Mutating an antibody Fv against a bacterial helix-turn-helix protein

The starting design is an antibody Fv whose heavy and light chains sit over a short helix and its flanking loops on the target, a bacterial HTH cro/C1-type domain-containing protein. All structures and binding effects described here are computed, and only experiment could confirm them.

The target sequence is: MLHTEKKSEKVAVCFQVPADKLEDIKRIVACLGGQETDSSTEDWRDSFPERHPGIVLRGLRTRDNLTQSLLAKRTGMLQSHISEMEHGSRPIGKTIAKKFAQVFNTDYKIFL

The starting design is: VH: DVQLQESGPSLVKPSQTLSLTCSVTGDSSSIQVLSWIRKFPGNRLEYMGYVNNYGIAGYNPSLKSRISITRDTSKNQYYLDLNSVTTEDTATYYCANERLNYWGQGTLVTVSA VL: DIVLTQSPATLSVTPGNSVSLSCRASQSISNYLHWYQQKSHESPRLLIKYASTLESGIPSRFRGRGRGTRFRLSINSVETEDFGMYFCQQSLTPIETFGGGTKLEIK

Co-folded model of the target and the binder:
């Protein structure tokens, strides 16, 4: 089950899980400080390892079972702006990053 | 767990302002967005709007300029004001949490001359 | 605005039989569709969230399915306590919208 090869404080592991529990399990792992890795290849993931802040935003929103609409309500933003931020066509500034950090109980710097 | 309860007048005259209060007890810190919904005679539900923890509100365009949703954090209370009411505003009014899984009991407001 | 159209408007059923209720969205809403039950003189009660996930405390005879624009709520072996109004609701876009409802009544 567990594969460990890195010297860092984090390791990658894989599980087979019930499909109807997938979102709950993702949420639990994220709450314990884990990050979902995506083995599928997207254009931006084939480039160098710079993080796309919108991917982090989408991941945390999905972890907490928030729609873009509900996140918009919590933060006072337009839902269209959240969609644009998640797709990378709108930047996430420091003020907005701090609002997201409050919602997700994280360090705002992960969005910068 | 959180409990929600609506209060206010049950009868309002046309052209007046309908004013309701939603009182939150229990785990009030879990309310980050408070919503108002109404049910008309004939069982049609309408989402009216919301207010968040920063005091920022959003409203159904159908209620444009007539609606105000506000909050008083020190009292754990949320307010709905609907101006210039007509008999078409007769409905049961509910407050609910952001996911719409905790609702108040509802309060029937009749708009009648 | 996203319009949700529920059908049928009224569904008559004998207890013990199974039924299926339909909700159609005017545009794709992915799985951001929720089902509520409302009995006379009660507040709406969430049954199914995200199209197919049963809310805690809801009997397993309720089942939701669908994605995109077409959704169904199924009730296996209807019990007498199941009669009342059923509403679908979308949460994809800000001003949430509800379907017009289906009344489930005893045949």

Numbering is sequential along each chain. Binder residues are marked heavy or light, and unmarked residues are the target's. The interface centres on Lys73 and Arg74, which form salt bridges with light Glu96 and heavy Glu98, respectively, while heavy Asn52 hydrogen-bonds to their backbone. Each candidate is made from the running best and compared with it.

With heavy Val33 to Gln, light Tyr32 to Asp and light Thr93 to Gln, the binder is predicted to grip the target far worse. Heavy Val33, in CDR-H1, rests against Lys73 and Arg74, light Tyr32 meets Thr67, and the light Thr93 backbone bonds to Ser69. The candidate cannot be placed reliably, so its contacts offer no explanation.

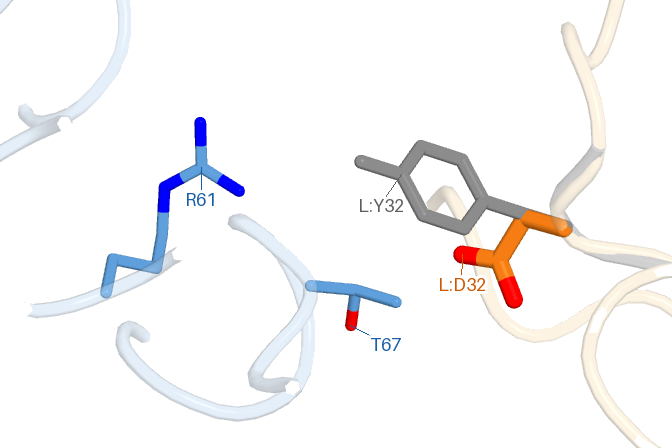
Light Tyr32 to Asp, laid onto the earlier pose near Arg61 and Thr67, with the old side chain gray, the new one orange and target residues blue. Each close-up shows one of several predicted models, with close polar atoms joined by dashes; only those that persist from model to model count as bonds in the text.

In comparison to the running best, the binder carrying heavy Tyr50 to Thr, heavy Ile56 to Val, light Tyr50 to Trp and light Pro94 to Leu shows a predicted loss of affinity. Its pose is uncertain. Shortening heavy Tyr50 in CDR-H2 may uncover Lys73, though the other mutations could equally be responsible.

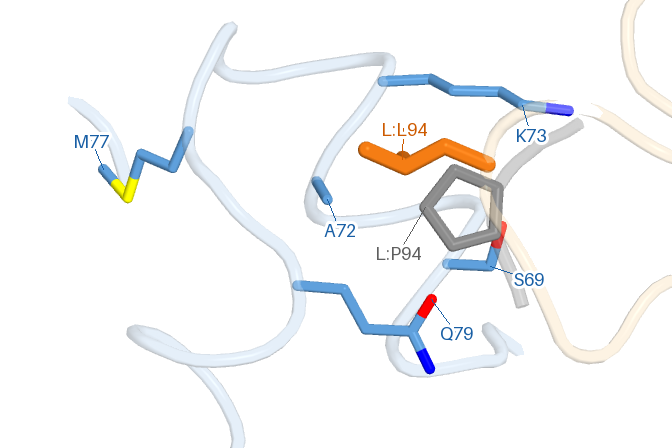
Light Pro94 to Leu beside Ser69, Lys73 and Gln79.

The computed effect of heavy Glu98 to Asp is to leave target engagement about the same. This CDR-H3 residue keeps its contact with Leu70 and its salt bridge to Arg74, suggesting that either acid can reach. The mutation is not retained.

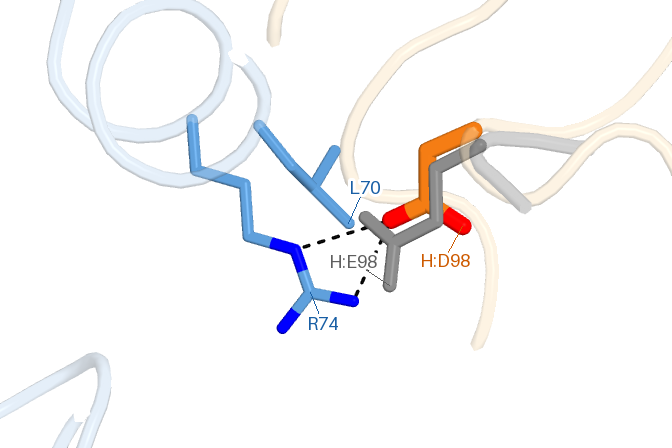
Heavy Glu98 to Asp beside Leu70 and Arg74.

With heavy Ile56 to Asn, the binder is expected to grip better. Both side chains lie against Gly76 from CDR-H2, and a hydrogen bond appears elsewhere, from the light Leu92 backbone to Gln79. A polar residue may suit the exposed backbone of this glycine loop better than a branched hydrophobe. This becomes the running best.

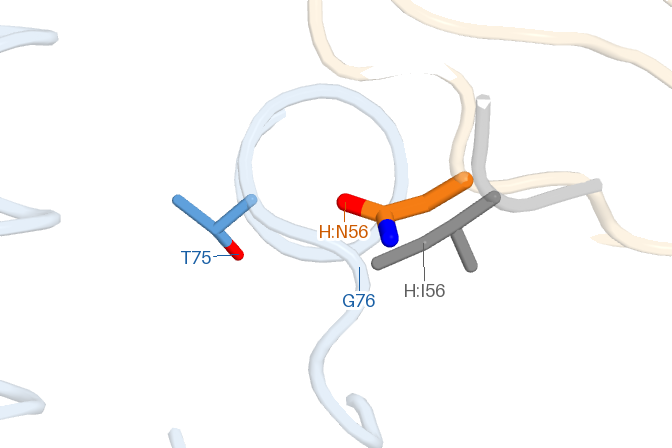
Heavy Ile56 to Asn beside Thr75 and Gly76.

The binder carrying heavy Val33 to Arg, Tyr50 to Arg, Asn56 to Trp and Arg99 to Glu shows a large predicted loss of affinity. No dependable pose emerges. The new arginines replace residues that touch Lys73, so crowding and charge repulsion are plausible causes.

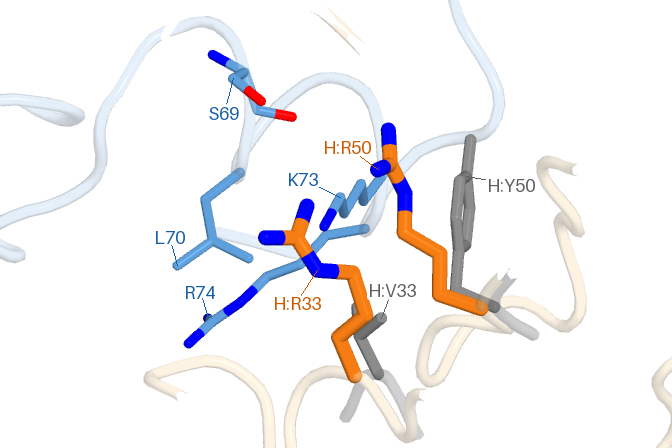
Heavy Val33 to Arg and Tyr50 to Arg, laid onto the earlier pose near Lys73 and Arg74.

Modelled engagement falls sharply with heavy Tyr54 to Trp, Asn56 to Ile, Arg99 to Asp and Asn101 to Asp. In the running best, heavy Tyr54 hydrogen-bonds to Gln102, and heavy Arg99 touches Leu70 and bonds to the Asn65 backbone. The new arrangement is unresolved, but adding acids near a basic patch is evidently no guarantee of improvement.

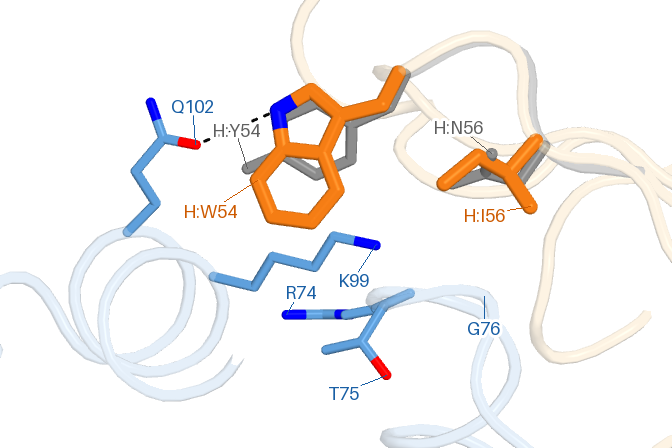
Heavy Tyr54 to Trp and Asn56 to Ile near Arg74, Gly76 and Gln102.

With light Pro94 to Thr, the binder is predicted to grip better. This CDR-L3 position gives up its contact with Gln79, stays against Ser69 and Lys73, and adds a backbone hydrogen bond to Ser69 alongside the one to Lys73. Replacing proline frees a backbone NH and relaxes the loop, which may let it fit the helix more closely. The mutation is carried forward.

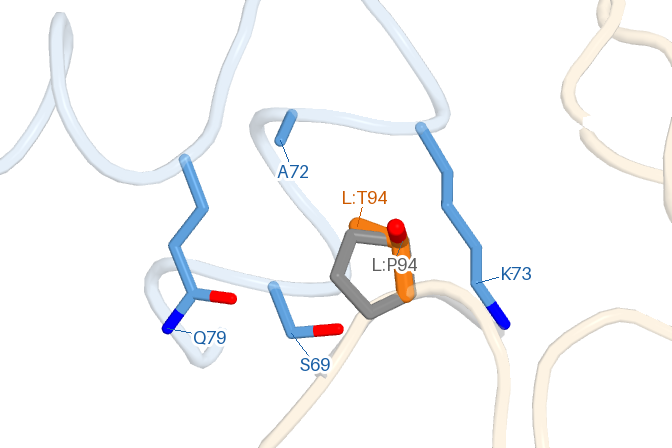
Light Pro94 to Thr beside Ser69, Lys73 and Gln79.

The binder carrying heavy Tyr54 to Phe, heavy Gly58 to Asn and light Tyr32 to Glu shows a predicted gain in affinity. Without the hydroxyl, the CDR-H2 ring trades its hydrogen bond to Gln102 for broad contact with Arg74, Thr75, Lys99 and Gln102, whose carbon atoms plausibly offer it a nonpolar seat. Light Glu32 still touches Thr67, and heavy Asn58 makes no lasting contact. Backbone bonding to Ser69 moves from light Thr93 and Thr94 to light Ser91. No mutation can be credited alone, and all three are kept.

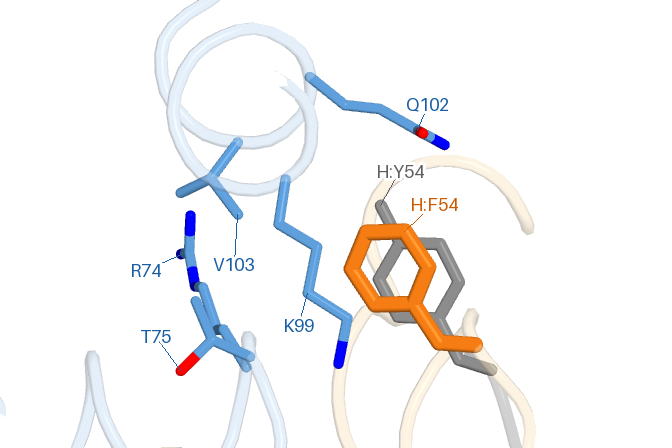
Heavy Tyr54 to Phe among Arg74, Thr75, Lys99, Gln102 and Val103.

Computed engagement is greatly reduced by heavy Tyr50 to Asp, light Ser91 to Trp and light Thr94 to Ser. Yet heavy Asp50 gains a salt bridge to Lys73, and light Trp91 reaches Leu70. Meanwhile, light Ser94 no longer rests against Ser69 and Lys73, and heavy Tyr47, in the framework, loses its hydrogen bond to Lys73. The new charge pair may be poor compensation for lost cover around the lysine.

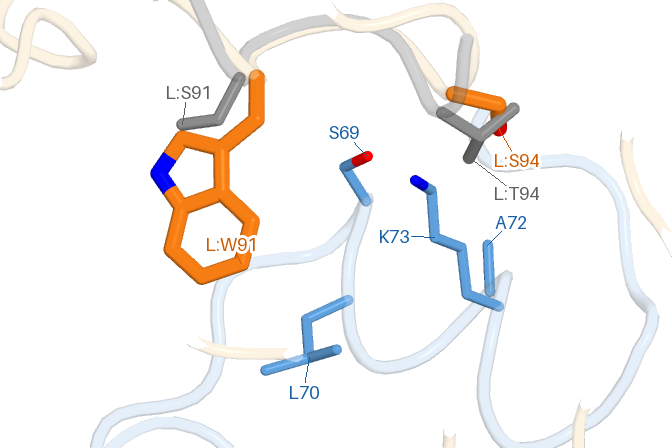
Light Thr94 to Ser and Ser91 to Trp near Ser69, Leu70 and Lys73.

With heavy Gln32 to Glu, Tyr50 to Asp, Asn52 to Arg and Phe54 to Asn, the binder is expected to grip far worse. Its position on the target is unclear. The mutations remove both aromatic rings beside Lys73 and Arg74, and put a positive charge where heavy Asn52 bonds to their backbone.

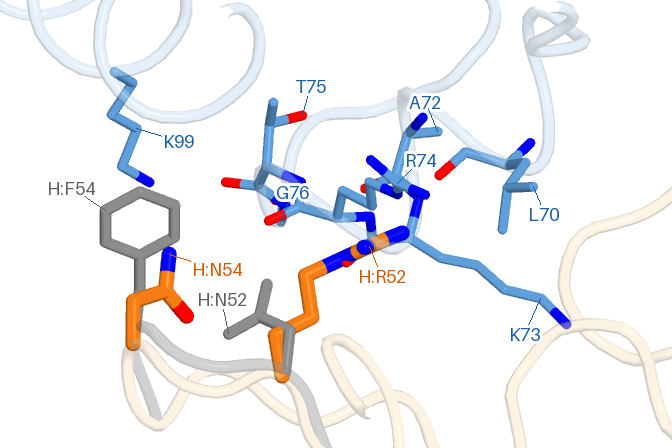
Heavy Phe54 to Asn and Asn52 to Arg, laid onto the earlier pose near Lys73, Arg74 and Thr75.

The binder carrying heavy Asn56 to Gly shows essentially no change in predicted affinity. Contact with Gly76 disappears at little apparent cost, suggesting that the earlier gain here owes more to removing isoleucine than to adding asparagine. The running best keeps heavy Asn56.

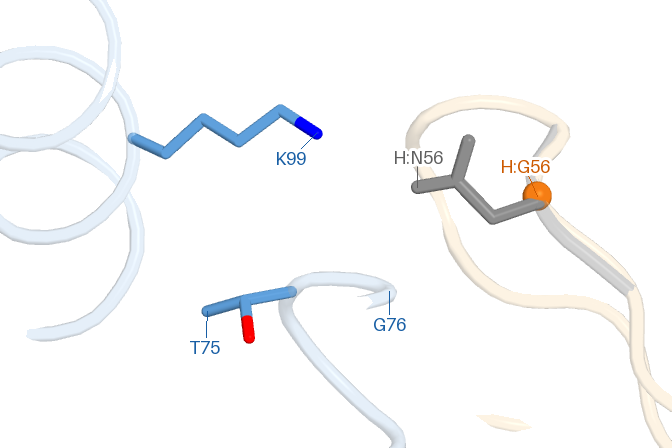
Heavy Asn56 to Gly near Thr75, Gly76 and Lys99.

Heavy Tyr50 to Ile, Phe54 to Ser, Glu98 to Gln and Arg99 to Gln together lower modelled engagement severely. No trustworthy pose is obtained. Glutamine cannot reproduce the salt bridge from heavy Glu98 to Arg74, and both rings are again removed, so several losses may add up.

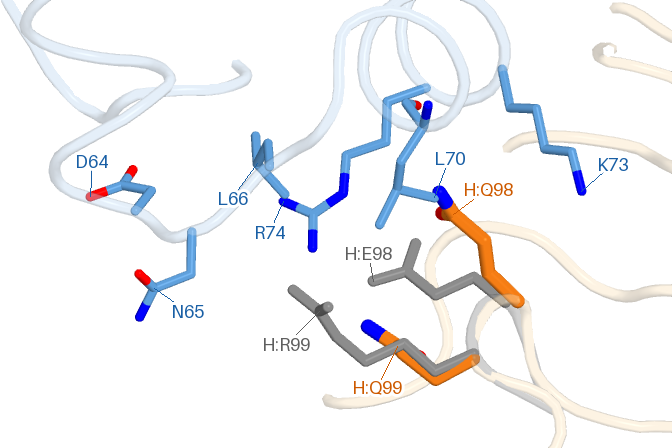
Heavy Arg99 to Gln and Glu98 to Gln, laid onto the earlier pose near Asn65, Leu70 and Arg74.

With heavy Glu98 to Asp, heavy Arg99 to Phe, light Ile29 to Val and light Thr94 to Asp, the binder is predicted to grip better. Heavy Phe99 gives up the arginine's bond to the Asn65 backbone but lies against Leu66 and Leu70, and removes a positive charge from beside Arg74. This is an attractive explanation, though no candidate isolates it. Heavy Asp98 preserves the salt bridge, light Asp94 keeps the backbone bond to Lys73, and light Val29 has no steady contact. Elsewhere, heavy Gln32 bonds to the Val103 backbone, and light Leu92 takes over the Ser69 bond. All four mutations are retained.

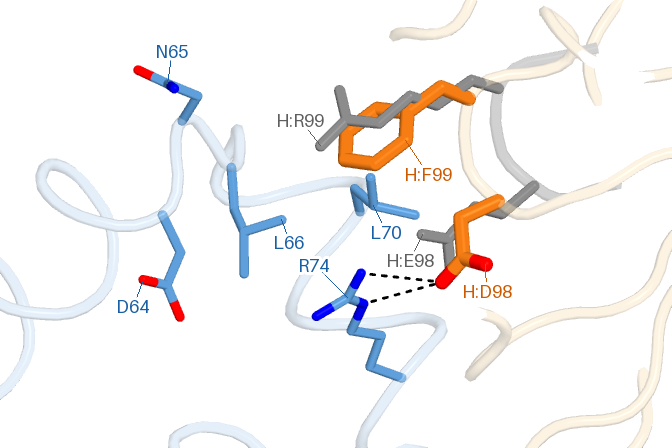
Heavy Arg99 to Phe and Glu98 to Asp near Leu66, Leu70 and Arg74.

The binder carrying heavy Tyr50 to Ser, heavy Phe54 to Tyr, light Ser91 to Tyr and light Thr93 to Ile shows a large predicted loss of affinity. Both light positions previously only graze the target, whereas the heavy mutations alter rings seated against Lys73 and Arg74. With the pose in doubt, the cause remains open.

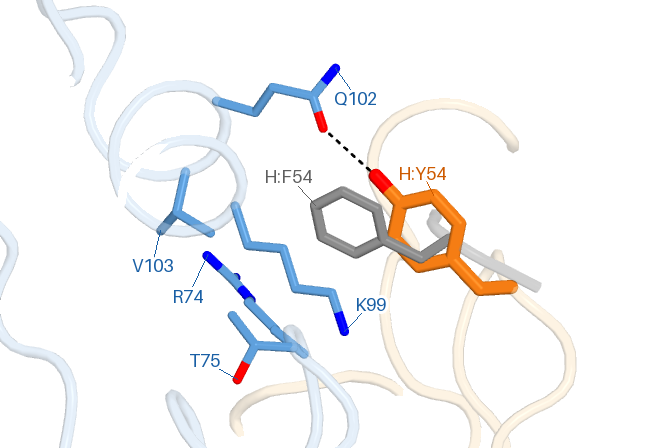
Heavy Phe54 to Tyr near Arg74, Thr75, Lys99, Gln102 and Val103.

Computed engagement drops steeply with heavy Gln32 to Val, light Glu32 to His and light Ile95 to Trp. Valine lacks the amide with which heavy Gln32 bonds to the Val103 backbone, and tryptophan adds bulk at a CDR-L3 position that has no stable target contact. Either could matter, but the model settles on no convincing placement.

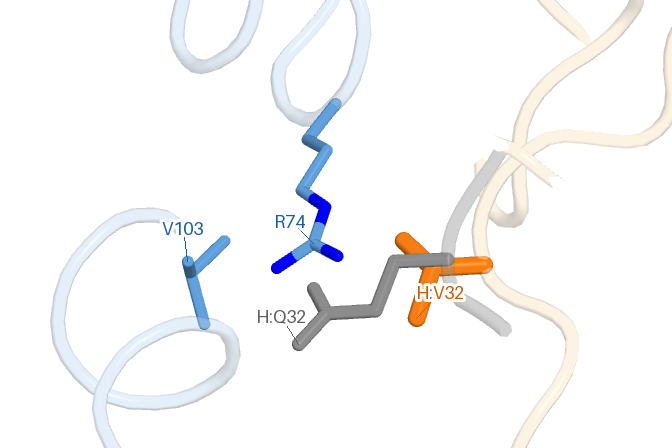
Heavy Gln32 to Val beside Arg74 and Val103.

With heavy Tyr50 to Trp, heavy Phe54 to Ile, heavy Asp98 to Thr and light Tyr50 to Leu, the binder is expected to grip far worse. The pose is again unreliable. Threonine removes the acid paired with Arg74, and the aromatic residues meeting Lys73, Arg74 and Thr67 all change shape.

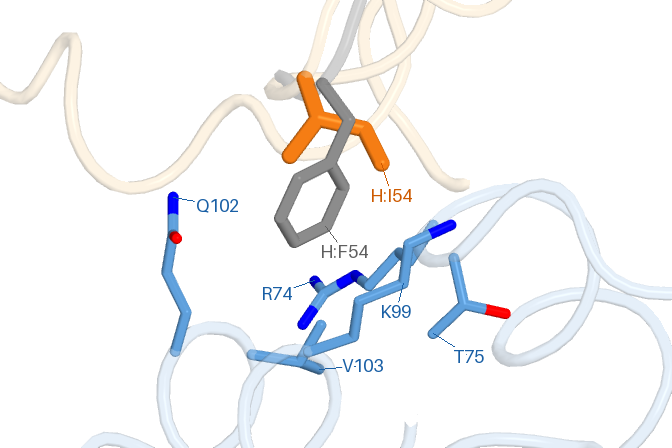
Heavy Phe54 to Ile, laid onto the earlier pose near Arg74, Lys99 and Gln102.

The binder carrying heavy Gln32 to Gly, heavy Phe54 to Tyr, light Glu32 to Tyr and light Asp94 to Glu shows a large predicted loss of affinity. The pose shifts, heavy Gly32 only brushes Arg74, and heavy Tyr54 regains the Gln102 hydrogen bond in place of broad packing. Light Tyr32 still meets Thr67, while backbone bonding to Ser69 passes from light Leu92 to light Glu94. Thinner packing around Arg74 may account for the loss.

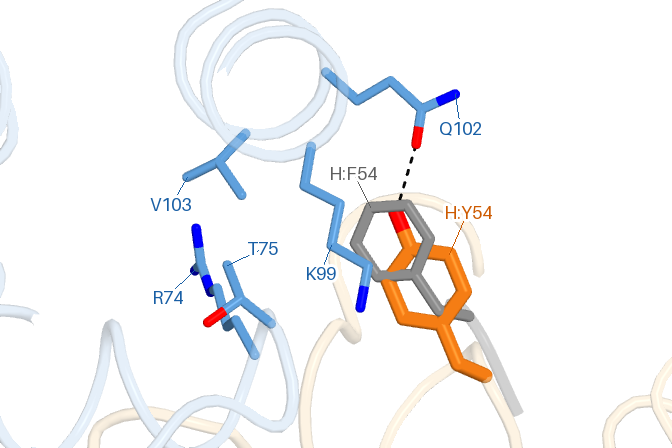
Heavy Phe54 to Tyr beside Arg74, Gln102 and Val103.

The overall best therefore carries heavy Phe54, Asn56, Asn58, Asp98 and Phe99 with light Val29, Glu32 and Asp94. It is predicted to bind far better than the starting design, and its interface is modelled with confidence.

Its sequence is: VH: DVQLQESGPSLVKPSQTLSLTCSVTGDSSSIQVLSWIRKFPGNRLEYMGYVNNFGNANYNPSLKSRISITRDTSKNQYYLDLNSVTTEDTATYYCANDFLNYWGQGTLVTVSA VL: DIVLTQSPATLSVTPGNSVSLSCRASQSVSNELHWYQQKSHESPRLLIKYASTLESGIPSRFRGRGRGTRFRLSINSVETEDFGMYFCQQSLTDIETFGGGTKLEIK

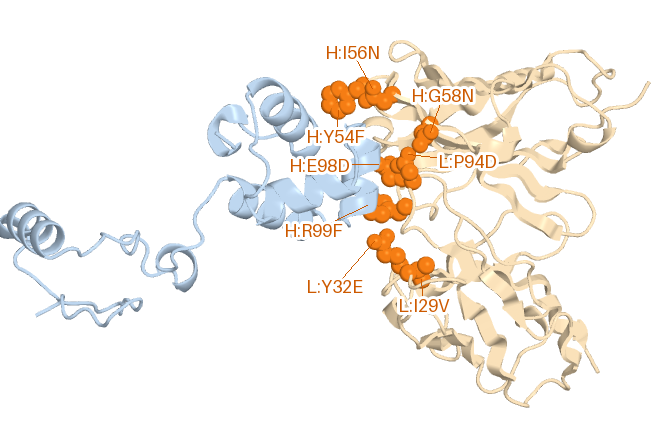
The whole final complex, with the target pale blue, the binder pale orange and side chains that differ from the start as orange spheres.

The predictions favor a binder that both pairs and shelters Lys73 and Arg74. Acids at light 96 and heavy 98, where Asp or Glu serves, supply the charges, heavy Val33 and Tyr50 provide cover, and heavy Asn52 holds the backbone. Around this core they favor Phe at heavy 54 reaching toward Gln102 and Val103, Phe at heavy 99 against Leu66 and Leu70, and Gln at heavy 32, although these preferences rest on combined mutations. Single mutations support Asn or Gly at heavy 56, and Thr over Pro at light 94, where Asp also fits. The predictions caution against placing positive charges beside the basic pair, removing the acid at heavy 98, replacing heavy Tyr50, or trading broad packing for an isolated polar contact.